A lone tryptophan, the only one in this bacterial DUF2087 domain-containing protein, sat in a helix of the site covered by a 116-residue nanobody. Around it lay aliphatic side chains, glutamates and lysines, with loops completing the surface.

Target sequence: MSKINVDEFEKRLEALCLKKGGRGLPRKRQDQHILFKSIALILEPHRDYSESELNEVLKQWLAKIGQKIEIDHVTLRRHLVDEGYISRDRAGMLYKVNDAKMADLFEPETNAINPAKVIEKALKRKEQKKRQYLNRTKRN

Starting nanobody: QVQLQESGGGLVQAGGSLRLSCAASGNDILFYPMGWYRQAPGKEREFVAGIFFSSTKYADSVKGRFTISRDNAKNTVYLQMNSLKPEDTAVYYCAATLGRSPLYYWGQGTQVTVSS

Predicted starting complex, target first:
Amino acid sequence: MSKINVDEFEKRLEALCLKKGGRGLPRKRQDQHILFKSIALILEPHRDYSESELNEVLKQWLAKIGQKIEIDHVTLRRHLVDEGYISRDRAGMLYKVNDAKMADLFEPETNAINPAKVIEKALKRKEQKKRQYLNRTKRN
Amino acid sequence: QVQLQESGGGLVQAGGSLRLSCAASGNDILFYPMGWYRQAPGKEREFVAGIFFSSTKYADSVKGRFTISRDNAKNTVYLQMNSLKPEDTAVYYCAATLGRSPLYYWGQGTQVTVSS
């Protein structure tokens, strides 16, 4: 399977984050990787994060991007470690992003994506289409 | 596109204080690593302070004297500069990085001059 490109990433991220789904992570593995990549995109490369620093990032991702994803930040962090998007040192004290994992699955151009802006733009488009539809029905 | 505008620079005597502001527009700065850099005449631009969420970093030369902070509601980053020294004289630039891109977005800079 080819690497995920920008258009595919943005389209799937919009669908996953704007549509109410079931509990927890999506069932499809590719969709899970879309969400994990969107978290990794907001972490600084080569930076060590304490657990509390990383938890703050995850809580904000859930509040601003993954609002419709019913998962707590501790469970989300565990998935990110298990799936290789972040690594934890032997003592479990420090975390860092794993750049090699993302390079295996995603085209390099996806690294320039701002996930929060993708969601913001998608919400604006959805609202504009709703207004255009209501205006057309009103005239008829 | 993030657009950055610094303010708060000026002339101050050694030992004094200034507070720089960096107002951002275009994008929410919550998810962007933000920082302050400075450039003295004839020198290369150097890192001063950085902030990402609650995590902060400082150059050794300013540690204990400067404090970086952010107000997400105002989409603004601050640099509180205390115990200023003549060697702090420089143009101060606000900077943001975009995700994992190596590109920096820069403001126009604000002059800080510390007289002895």

Every structure and effect described here was computed, not measured. Residues are numbered sequentially along each chain, not by an antibody scheme. Each variant was made from the template, meaning the best design up to that point.

## Variant 1: P33S

P33S yielded a binder predicted to grip the target far more firmly than the starting design. In CDR1, proline had simply rested against target E44, whereas serine donated a hydrogen bond to it. Binder R100 also shifted, leaving target P45, nearing the like-charged K37 and gaining hydrogen bonds to N111 and the L41 backbone. The benefit may have come from both the new partner for the carboxylate and that rearrangement. This became the template.

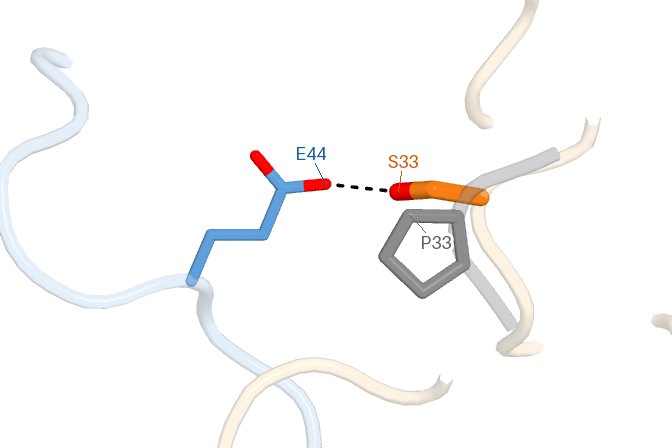
P33S beside target E44, with the old side chain in gray, the new one in orange and the target in blue. These views use one predicted model apiece and draw its polar contacts as dashes; the description keeps to bonds found in a majority of the models.

## Variant 2: G99R

With G99R in place, modelled engagement was far worse than the template's. This CDR3 glycine had only grazed the target stretch from L41 to P45. Arginine pressed against that stretch and formed a salt bridge with E44, but also approached the positive target R47. Binder S33 and S55 lost their hydrogen bonds to target E44 and E53, suggesting that the long side chain displaced more than it supplied.

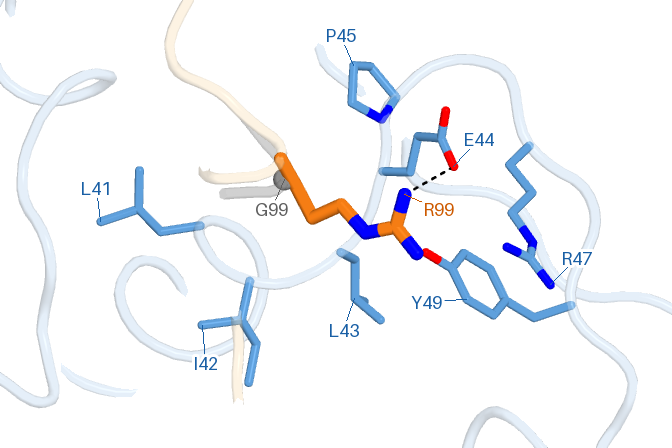
G99R with target L41 through P45, R47 and Y49.

## Variant 3: F52R

The F52R variant was predicted to engage the target far less strongly than the template did. The CDR2 phenylalanine had lain against target R47, Y49 and V57. Arginine traded that packing for a salt bridge to E44 and hydrogen bonds to Y49 and the I42 backbone, while placing its charge near R47. Binder Y32 and S55 lost hydrogen bonds too. The new polar contacts apparently could not replace the ring.

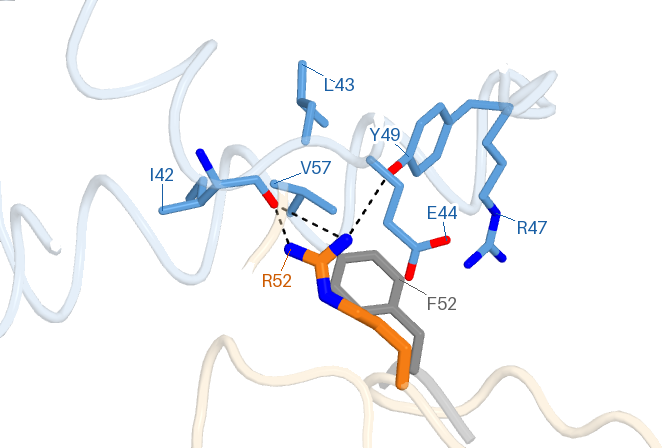
F52R among target I42, E44, R47, Y49 and V57.

## Variant 4: F31N

Predicted affinity after F31N was sharply reduced. F31 in CDR1 had nestled among target I42, Q60, K64, I65, A116 and the tryptophan, W61. No reliable bound arrangement emerged with asparagine, so its contacts were unknown. A small amide was presumably a poor filling for this largely nonpolar pocket.

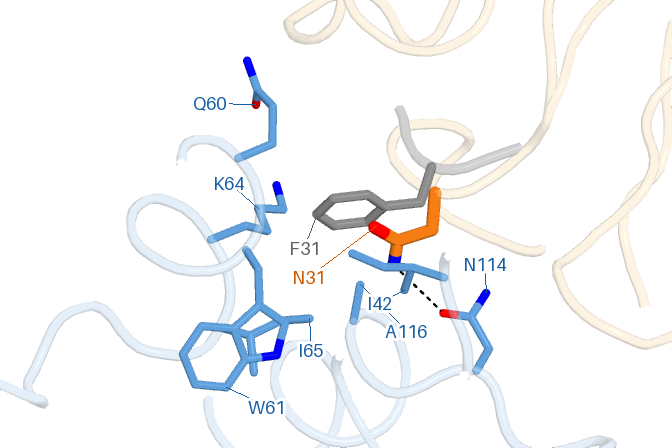
F31N with target I42, Q60, W61, K64, I65 and A116.

## Variant 5: L30Q and Y32S

With L30Q and Y32S together, expected affinity sank far below the template's. These CDR1 residues flanked F31: L30 had leaned on target Q60 and K64, and Y32 had hydrogen bonded to N114. Glutamine is less hydrophobic than leucine and serine lacks tyrosine's reach, but the complex was too uncertain to interpret, and neither change could be blamed alone.

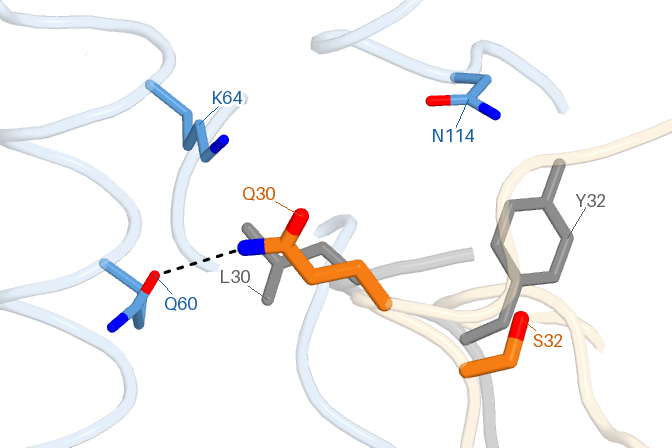
L30Q and Y32S with target Q60, K64 and N114.

## Variant 6: F52L

F52L gave a binder with a weaker computed grip than the template. Leucine still met target R47 and Y49 but no longer reached V57, and contacts shifted around binder L30, S55 and R100. The setback was smaller than with arginine, which suggested that a hydrophobic replacement did part of the ring's job.

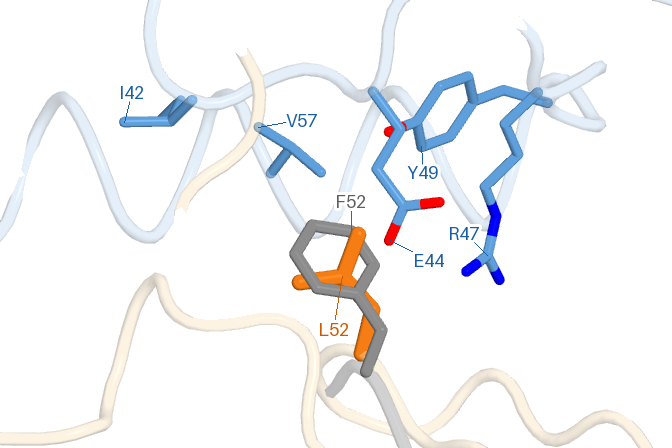
F52L next to target R47, Y49 and V57.

## Variant 7: F52D

With F52D, the target was predicted to be held far less well than by the template. The binder could not be placed with confidence. Aspartate might seem a natural partner for target R47, but it is short, offers little surface to Y49 and V57, and could be repelled by nearby E44.

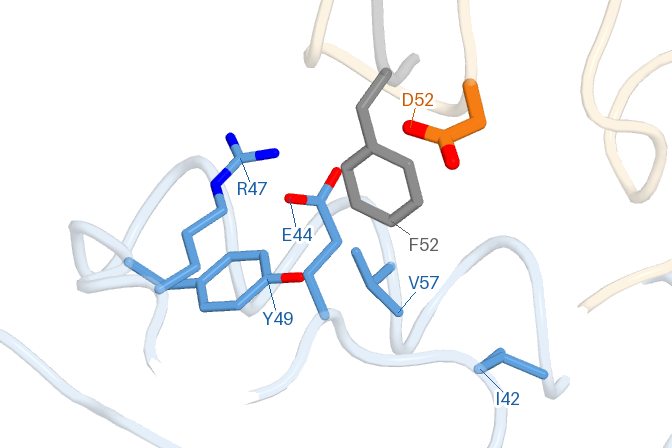
F52D with target I42, E44, R47, Y49 and V57.

## Variant 8: R100Q

The R100Q variant engaged the target more strongly in the model than the template did. In CDR3, arginine had formed a salt bridge with target D99 but sat close to K37. Glutamine gave up both interactions, kept the backbone pairing with target L41, lay against N111 and added hydrogen bonds to the backbone of A40 and L43.

A neutral amide seemed to suit this exposed main chain better than a charge did, although CDR2 contacts shifted as well. R100Q joined P33S in the template.

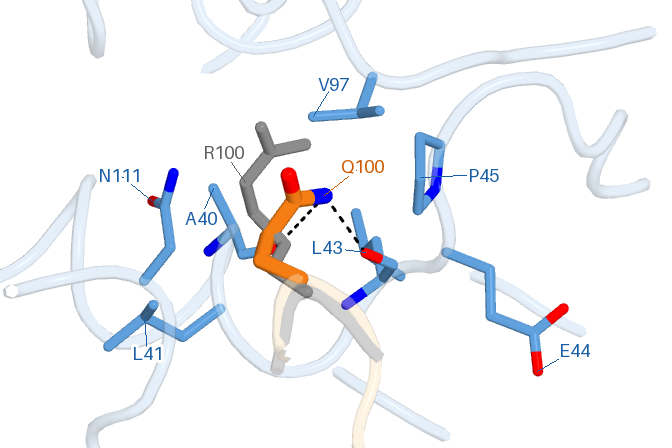
R100Q with target A40, L41, L43 and N111.

## Variant 9: S33N and Q100L

Computed affinity after S33N and Q100L was reduced. Binder N33 kept a hydrogen bond to target E44 and added one to R47. L100 touched target A40, L41, P45, M102 and N111, but could not make glutamine's side-chain hydrogen bonds to the target backbone. That loss was a plausible cause, though the paired changes left the question open.

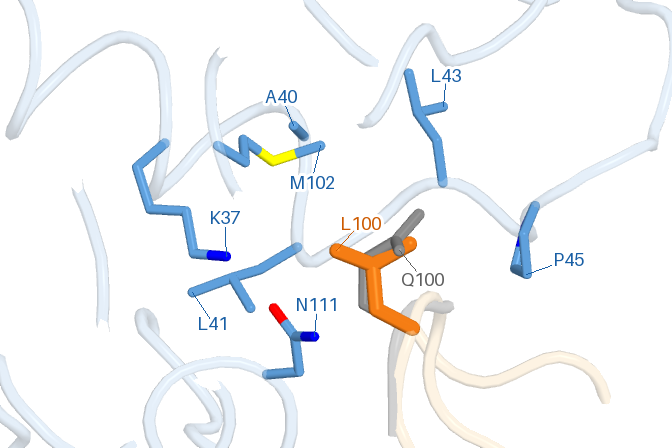
Q100L among target A40, L41, L43, P45, M102 and N111.

## Variant 10: F31D and G99M

The predicted affinity of the F31D and G99M variant fell far below the template's, and no trustworthy binding geometry was found. Aspartate replaced the ring in the target's W61 pocket with a charge, while methionine added bulk where glycine had skimmed the surface. Both binder positions had already suffered from other single changes, so either could have contributed.

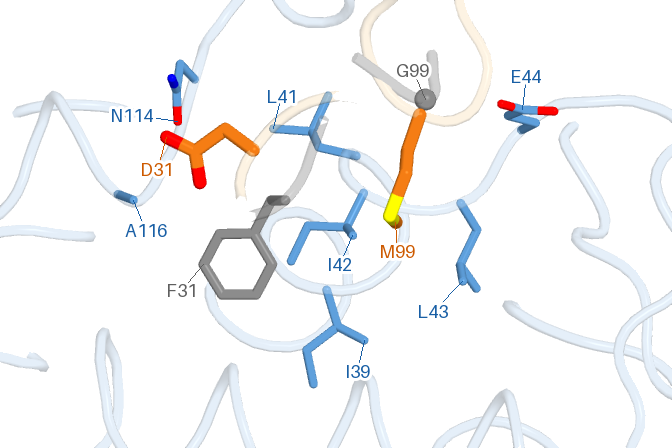
F31D and G99M laid onto the template's pose, with target L41, I42, L43, E44, N114 and A116.

## Variant 11: F53D

F53D produced a binder expected to hold the target far less firmly than the template. This second CDR2 phenylalanine had covered target E56, V57 and Q60 along a helix. The variant's placement was uncertain, but aspartate would likely have uncovered V57 and set one negative charge beside another at E56.

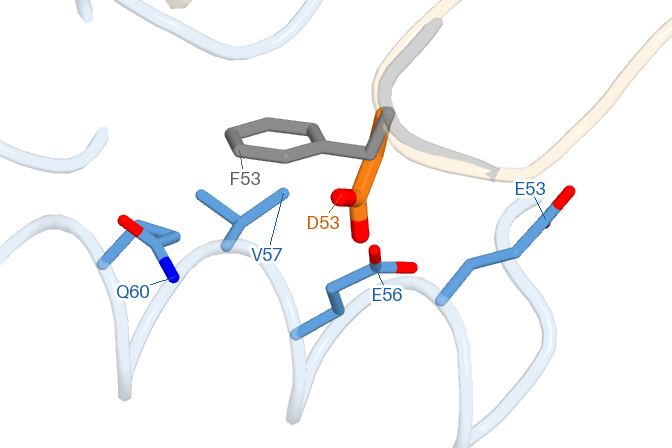
F53D laid onto the template's pose, with target E53, E56, V57 and Q60.

## Variant 12: S33T and T97H

With S33T and T97H in place, predicted engagement was better than the template's. T33 preserved the hydrogen bond to target E44, and H97 in CDR3 only brushed E44, as threonine had. Binder S54 lost its backbone hydrogen bond to target E56, and Q100 lost its bond to target A40. The contacts therefore did not explain the gain, and neither change could claim it alone. Both were carried into the template.

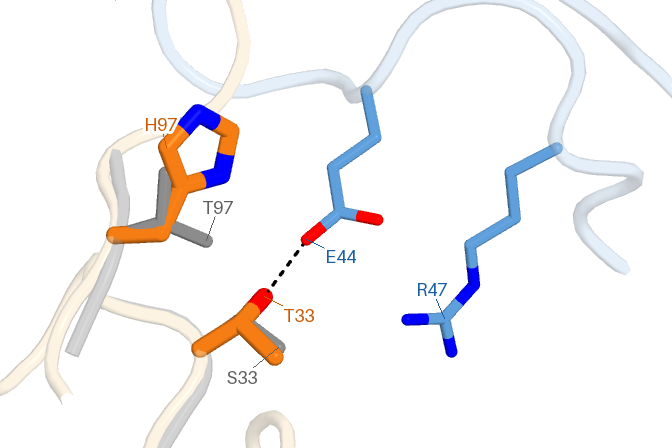
S33T and T97H with target E44 and R47.

## Variant 13: F31H and Y32Q

The F31H and Y32Q variant was computed to bind far less strongly than the template, with no dependable structure for the complex. Histidine kept a ring at binder position 31, but a smaller, more polar one for the target's W61 pocket. Glutamine may not have reproduced tyrosine's hydrogen bond to target N114. The two effects could not be separated.

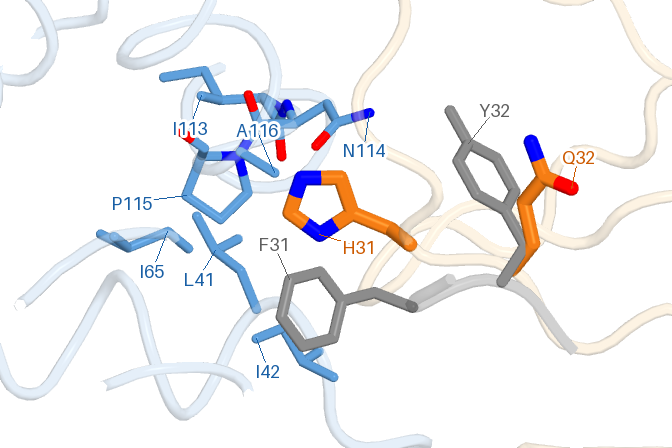
F31H and Y32Q laid onto the template's pose, with target I42, I65, N114 and A116.

## Variant 14: S101K

Modelled affinity after S101K was lower than the template's. This CDR3 position paired its backbone with that of target N111 both before and after the change. Lysine added contact with target A112, but neighbouring binder P102 lost its own contact there. Exchanging a rigid proline's packing for that of a flexible chain may have been a poor trade.

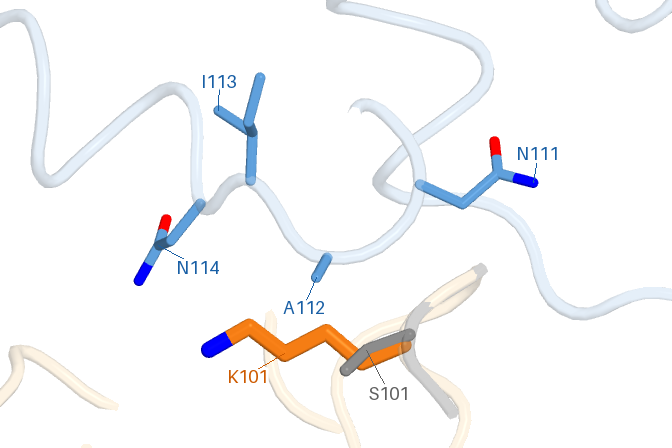
S101K alongside target N111, A112, I113 and N114.

## Variant 15: Q100W

The Q100W variant's expected affinity dropped below the template's. Tryptophan kept the contacts with target L41 and N111 and spread onto E44, P45, V97, D99 and M102. However, the hydrogen bond to the target L43 backbone disappeared, as did binder S101's pairing with N111 and binder F52's contact with R47. The extra surface seemed to be worth less than the interactions it disrupted.

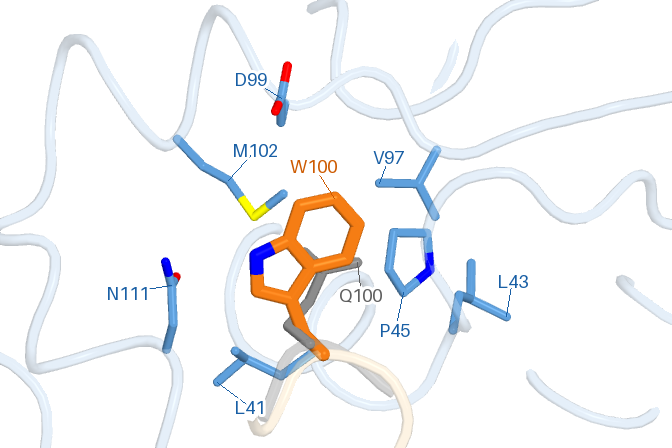
Q100W among target L41, L43, P45, V97, D99, M102 and N111.

## The final design and the target's preferences

The best design was variant 12, which differed from the start by P33T, T97H and R100Q. Its interface was confidently modelled, and it was predicted to bind far better than the starting nanobody.

Final sequence: QVQLQESGGGLVQAGGSLRLSCAASGNDILFYTMGWYRQAPGKEREFVAGIFFSSTKYADSVKGRFTISRDNAKNTVYLQMNSLKPEDTAVYYCAAHLGQSPLYYWGQGTQVTVSS

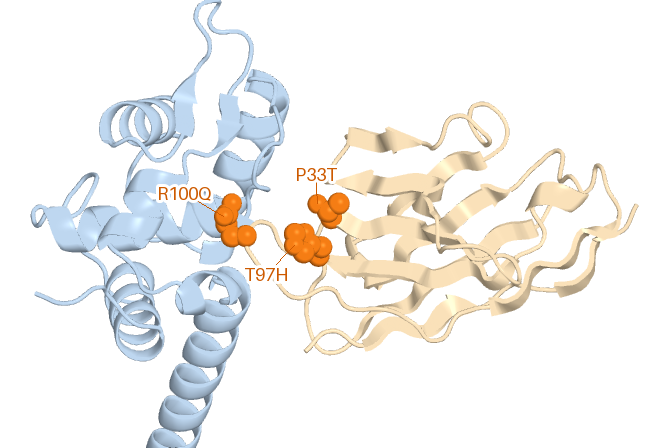
The whole final complex, with the target in pale blue, the binder in pale orange and the side chains changed from the start as orange spheres.

The predictions favored an aromatic core on the binder: F31 in the pocket around target W61, F52 against I42, R47, Y49 and V57, and F53 across E56, V57 and Q60. Every variant that put a polar or charged residue at one of these positions fared far worse, and even leucine fell short at 52. Binder L30 and Y32 looked worth keeping against target K64 and N114, though neither was changed alone.

Around that core, the predictions favored neutral hydrogen bonding groups. Binder position 33 did well with a small hydroxyl side chain facing target E44, either serine or threonine, the latter tested only with H97. Position 100 did best with glutamine reaching the target backbone, while the main chain of Q100 and S101 paired with target L41 and N111.

The predictions argued for keeping glycine at binder position 99, and against positive charge near target R47 or K37, lysine at 101 and tryptophan at 100. Added contacts, even salt bridges, were no guarantee of better predicted binding when they came at the cost of existing packing or hydrogen bonds.